Q: The target is a UPF0033 domain-containing protein from Synechococcales, or possibly one domain of it.

Target sequence: MSGPSLDLRGTPCPVNFIRCKLTLEQMSSGDCLEVCLDRGEPEAMVLPGLRDAGHRVNCIDQTPDAITIEVICGG

Starting minibinder, 81 residues: SNNSSDEAEKRRLIEVLVKTAIEVIKMYVRMKGGKLSDEEIEKIKKKLRASLEIVAREKGKEEIIDEAERRAFEVLEEYKQ

In silico complex, binder last:
Amino acid sequence: MSGPSLDLRGTPCPVNFIRCKLTLEQMSSGDCLEVCLDRGEPEAMVLPGLRDAGHRVNCIDQTPDAITIEVICGG
Amino acid sequence: SNNSSDEAEKRRLIEVLVKTAIEVIKMYVRMKGGKLSDEEIEKIKKKLRASLEIVAREKGKEEIIDEAERRAFEVLEEYKQ
């Protein structure tokens, strides 16, 4: 219930980032969002972008096709 | 009335989308290390418009696209060389 997830595989930049931001705007500081992204441009843009926006980002899984991150809402 | 609540939702979504679009623009500028070429500007505009359309349609608020796009594009023009 708390701790939503987003599957953004197949979702190009910057739609993937926008969806993360919209979801995080509805969350409280310390809440966790799990996000799955394509490798390459999505991971290169979204992870630093979320960190710059004040969120903590941890990689919790990687495959050749995808990366799964844990985003801790920074408020 | 219910229209008052719906208008508040539209305004909130517009502000979030504009703020996020500006953050996207700043990410592209940081990656480039400065000002953007005309070609880079046009690519970013296309990506932003397509993204805003998708998100606005999902929310049933397609009417907000023009305002969010206009405001984001004004910021993007400030980075043009």
């Amino acid at each position: 219930m708390s701790g939503p997830s987003l599957d953004l595989r197949g979702t190009p930049c910057p739609v993937n980032f926008i969806r993360c931001k919209l979801t995080l705007e509805q969350m409280s500081s310390g809440d966790c969002l799990e996000v799955c992204l394509d490798r390459g441009e999505p991971e290169a843009m979204v992870l630093p972008g979320l960190r710059d926006a004040g969120h903590r980002v941890n990689c919790i899984d990687q495959t050749p096709d995808a990366i799964t991150i844990e985003v801790i809402c920074g408020g | 009335s219910n229209n008052s609540s719906d208008e508040a939702e539209k305004r909130r979504l517009i502000e979030v989308l504009v703020k996020t679009a500006i953050e996207v623009i700043k990410m592209y500028v940081r990656m480039k290390g400065g000002k953007l070429s005309d070609e880079e500007i046009e690519k970013i505009k296309k990506k932003l418009r397509a993204s805003l359309e998708i998100v606005a349609r999902e929310k049933g608020k397609e009417e907000i696209i023009d305002e969010a796009e206009r405001r984001a594009f004004e910021v993007l023009e400030e980075y043009k060389q």

How does this design sit on the target?

A: The binder's first helix lays Val16, Thr20, Val24, Met27, Tyr28 and Met31 across a mostly hydrophobic target surface that includes Pro14, Phe17, Ile18, Leu22 and Met45. Its second helix adds Ser51 and Val55. Binder Lys19, Glu23, Arg30 and Glu58 form salt bridges with target Glu25, Lys21, Asp52 and Arg19, respectively. All structures and binding effects here are computed, not measured.

Q: What does S51F do in the first trial?

A: Binder Ser51 rests against target Pro14 and Val15, and with phenylalanine there, predicted binding is weaker. The ring meets target Ile18 instead, and the binder shifts, gaining some packing but losing Val16's contact with target Leu22 and the salt bridge to target Arg19. The ring probably lacks room in the original pose.

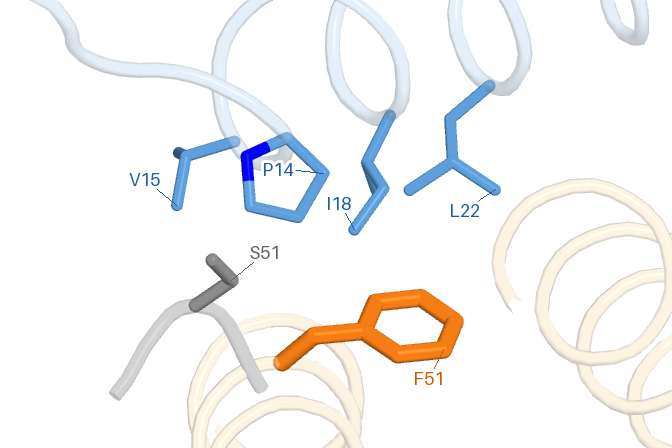
S51F, with the old side chain in gray, the new in orange, and target Pro14, Val15, Ile18 and Leu22 in blue. Throughout, dashed lines are the polar contacts of just the one model drawn; the discussion ignores those that don't recur across predictions.

Q: And T20D, on the first helix?

A: Binder Thr20 touches target Phe17, Ile18 and Lys21. Predicted affinity is about the same. Aspartate keeps only the lysine contact, where attraction between opposite charges may offset the lost packing. The starting sequence remains the working design.

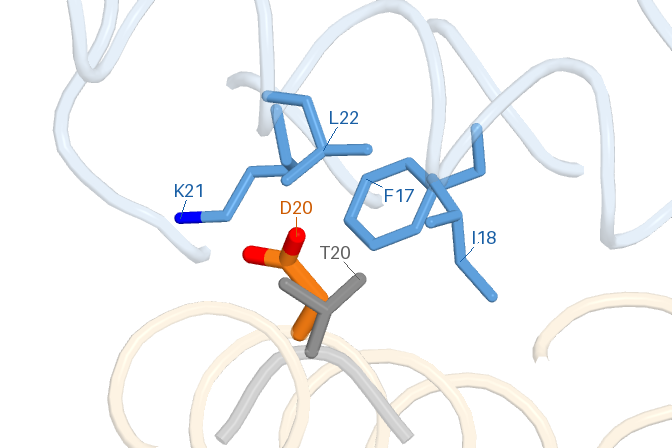
T20D beside target Phe17, Ile18, Lys21 and Leu22.

Q: How does K47L fare?

A: Lys47, on the binder's second helix, only grazes target Cys13, Pro14 and Glu41. The calculation has no real preference, so lysine stays. Leucine settles against target Pro14, apparently too small a gain to matter.

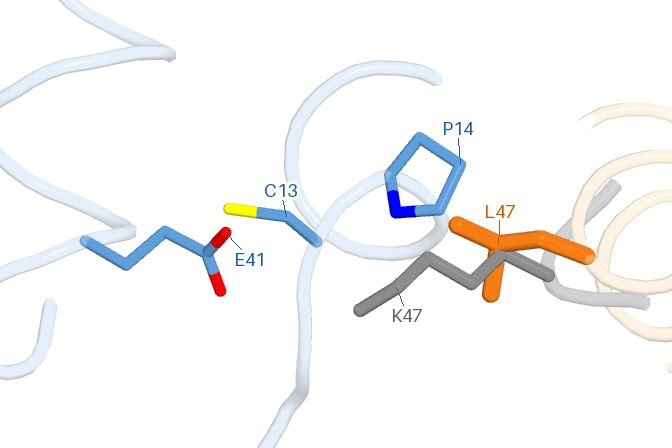
K47L near target Cys13, Pro14 and Glu41.

Q: What about I54R, farther along that helix?

A: Binder Ile54 has marginal contact with target Val15 and Arg19. Predicted binding is essentially unchanged, and isoleucine is retained. Arginine packs against Val15, and binder Val16 reaches target Glu25, but the new positive charge near target Arg19 may cancel those gains.

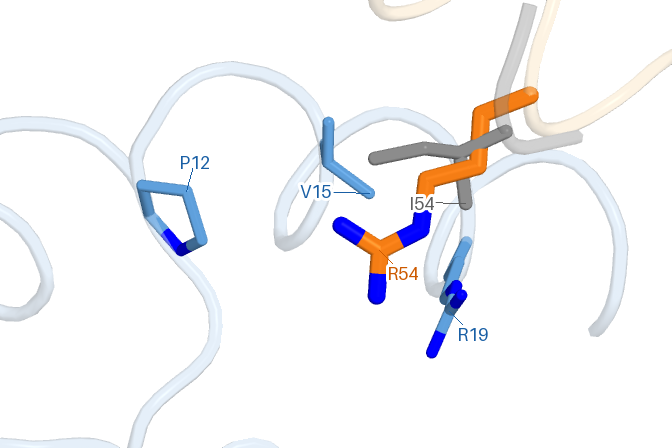
I54R with target Pro12, Val15 and Arg19.

Q: What happens with V24I?

A: Binder Val24 sits on target Pro14 and Phe17. Predicted affinity is higher, and V24I enters the working design. Isoleucine keeps both contacts and extends to target Ile18. Elsewhere, binder Val16 meets target Glu25, whose backbone takes a hydrogen bond from binder Arg12. The extra carbon plausibly fills hydrophobic space while preserving valine's branching near the backbone.

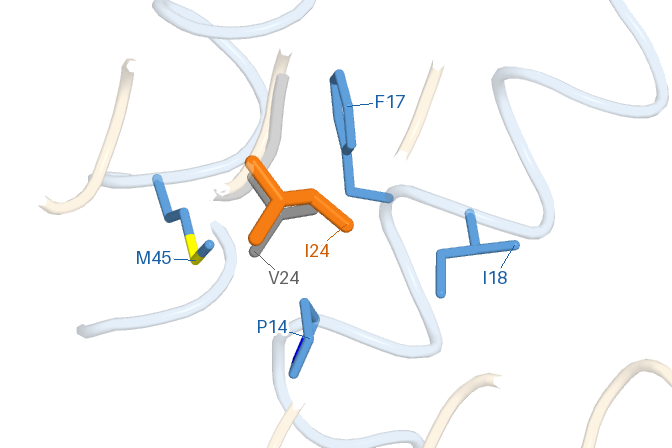
V24I among target Pro14, Phe17, Ile18 and Met45.

Q: And V16K?

A: In the working design, Val16 lies against target Leu22 and Glu25. The substitution is disfavored by the calculation. Lysine only brushes Glu25, which also loses its bonds to binder Arg12 and Lys19, although some packing appears elsewhere. A compact nonpolar side chain seems to suit this spot better than a long charged one, even with an opposite charge nearby.

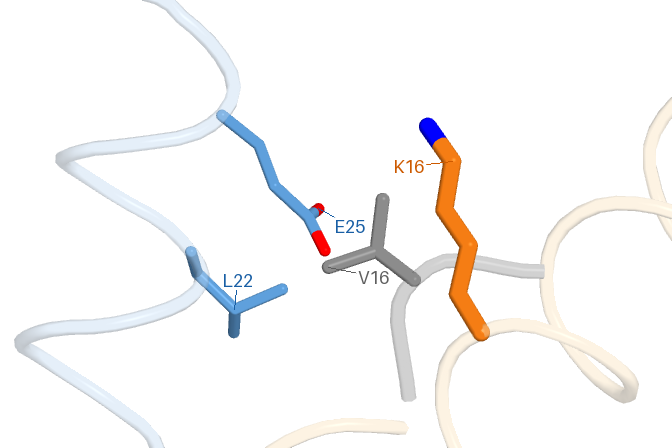
V16K next to target Leu22 and Glu25.

Q: What does S51R give?

A: Binder Ser51 now rests on target Pro14 alone. Predicted binding is far weaker. The variant cannot be placed reliably on the target, so its contacts are unknown, but arginine may simply be too large for the space.

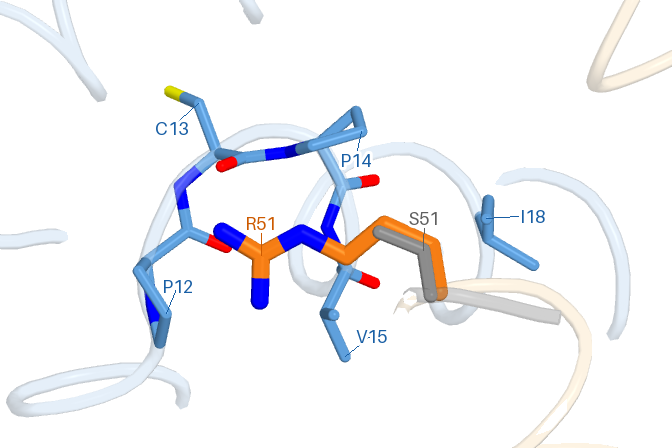
S51R laid onto the earlier design's pose, with target Pro12, Cys13, Pro14, Val15 and Ile18.

Q: And S51W?

A: This replaces the same serine against target Pro14, and the result is far inferior by the score. Again no trustworthy pose emerges. Phenylalanine, arginine and tryptophan differ in chemistry but are all bulky, which suggests that size is the problem. Serine stays.

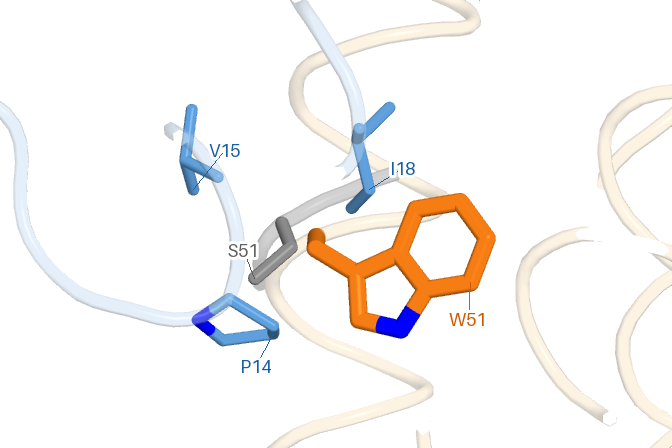
S51W with target Pro14, Val15 and Ile18.

Q: Back on the first helix, what does L17I do?

A: Binder Leu17 leans on target Leu22. Predicted affinity is lower with isoleucine, which hardly reaches that residue. Target Glu25 also trades its salt bridge with binder Lys19 for one with binder Arg12. The two side chains have the same atoms, so leucine's branching farther from the backbone is probably what provides the reach.

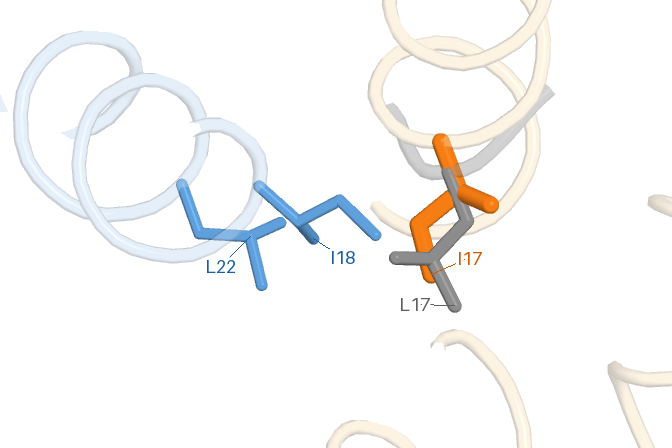
L17I near target Ile18 and Leu22.

Q: How about R30K?

A: Arg30, late in the binder's first helix, pairs with target Asp52. Lysine is favored by the calculation and joins V24I in the working design. It forms the same salt bridge, while binder Arg12 loses its hydrogen bond to the target backbone. These contacts do not explain the gain.

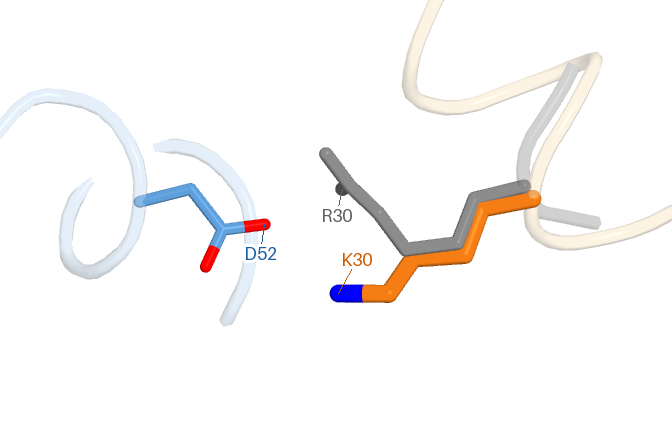
R30K facing target Asp52.

Q: What does L17I do with that lysine in place?

A: Binder Leu17 still contacts target Leu22, and predicted binding is again weaker after the substitution. Isoleucine once more nearly loses that contact, this time with no changes elsewhere, which strengthens the inference that reach matters. Leucine is kept.

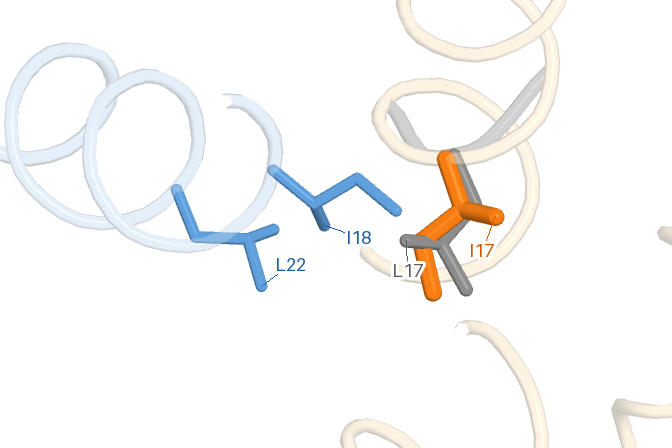
L17I in the design carrying R30K, with target Ile18 and Leu22.

Q: And I54F?

A: Binder Ile54 by now packs against target Val15. The variant is inferior by the score and is set aside. Phenylalanine touches the same residue, so the contacts give no clear cause. Since flexible arginine is tolerated in the earlier trial, the rigid ring may be harder to accommodate.

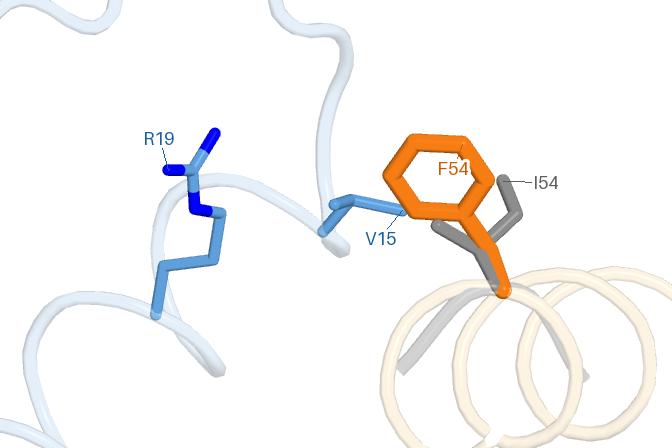
I54F beside target Val15 and Arg19.

Q: What comes of K35R?

A: Lys35 lies in a binder loop with no persistent target contact. Predicted affinity hardly moves, and lysine stays. Arginine makes no lasting contact either and keeps the charge, so there is probably little for the target to sense.

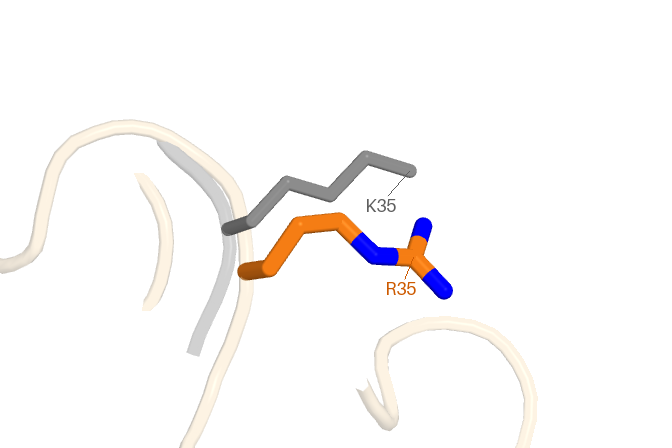
K35R, with no target residue close enough to be drawn.

Q: What about E23A?

A: Glu23, on the binder's first helix, forms a salt bridge with target Lys21. Alanine is strongly disfavored by the calculation. It touches target Phe17 but cannot pair with the lysine. Binder Lys19 also ceases to sit near that like charge, which evidently does not compensate. The salt bridge appears to be an important anchor.

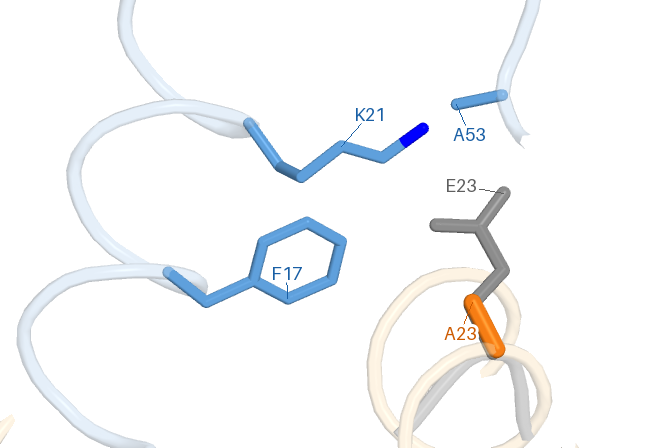
E23A with target Phe17, Lys21 and Ala53.

Q: How does the combination K19R/I24L/K47R/K59M do?

A: Binder Lys19 is close to target Lys21, and binder Ile24 covers target Pro14, Phe17 and Ile18. On the binder's second helix, Lys47 skims target Pro14 and Glu41, and Lys59 skims target Leu22. Predicted affinity is far lower, so none of these substitutions is kept. The new binder Arg19 and Arg47 form salt bridges with target Glu25 and Glu41, Leu24 keeps isoleucine's partners, and Met59 remains marginal. The contacts do not account for the loss, and no single substitution can be blamed.

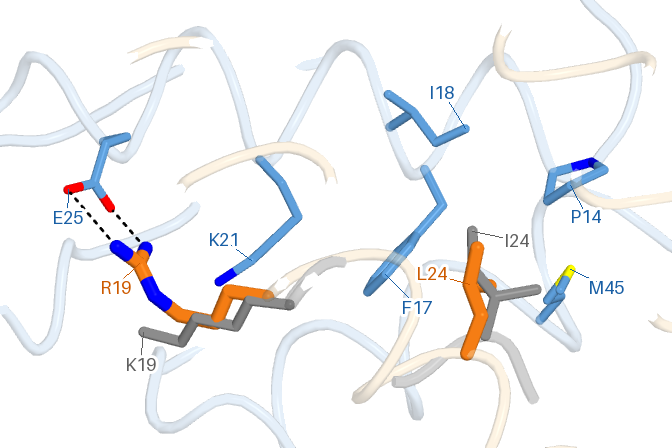
I24L and K19R with target Pro14, Phe17, Ile18, Lys21, Glu25 and Met45.

Q: And E7G/I14V/V29A/E69L?

A: Glu7, Ile14 and Val29 are on the binder's first helix and Glu69 is on its third, none in steady contact with the target. The combination is superior by the score and becomes the working design. The new residues make no steady contact either. An effect on the binder's own fold is possible, but the cause is unclear and the credit belongs to the set.

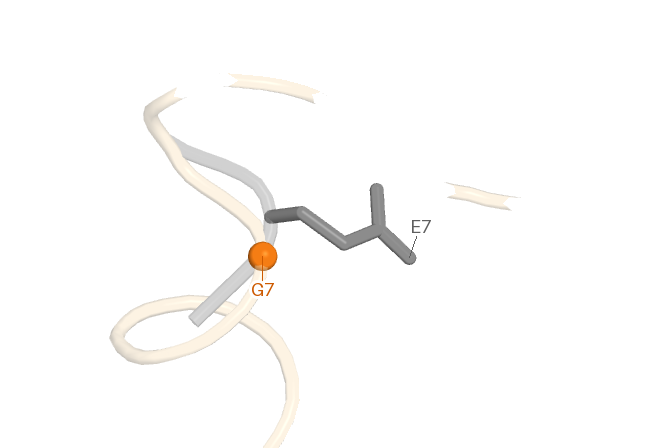
E7G, with no target residue near enough to be shown.

Q: Which design is best overall?

A: The one carrying E7G/I14V/V24I/V29A/R30K/E69L. Its predicted binding is far stronger than the starting design's, and its interface is modelled with confidence.

Final sequence: SNNSSDGAEKRRLVEVLVKTAIEIIKMYAKMKGGKLSDEEIEKIKKKLRASLEIVAREKGKEEIIDEALRRAFEVLEEYKQ

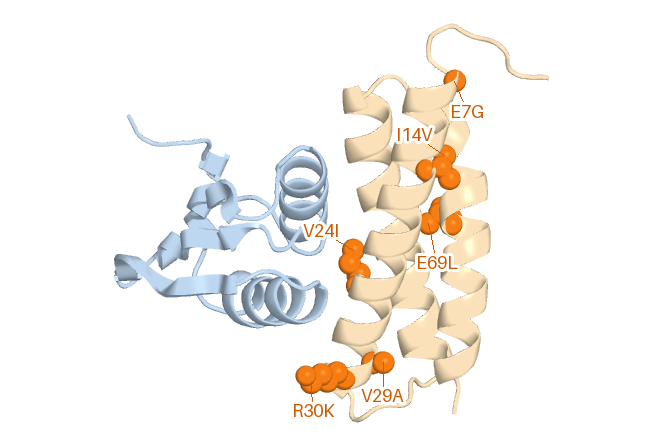
The final complex, with the target in pale blue, the binder in pale orange, and side chains that differ from the start as orange spheres.

Q: What does this target want from a binder?

A: The predictions favor a closely fitted, largely nonpolar helical face over target Pro14, Phe17, Ile18, Leu22 and Met45. On the binder, that means isoleucine over valine at 24, leucine over isoleucine at 17, and valine over lysine at 16. Binder Met27, Tyr28 and Val55 extend that face, though no trial tests them, and position 20 accepts threonine or aspartate.

Among the charged positions, the calculation most clearly favors binder Glu23 opposite target Lys21. Binder Lys19 and Glu58 also pair with target Glu25 and Arg19. Lysine is preferred at binder position 30, although its salt bridge is not among the final design's contacts.

The predictions argue against bulk at binder position 51, where small serine fits against target Pro14, against phenylalanine at 54, and against removing the acid at 23. Added salt bridges alone are no assurance of higher predicted affinity.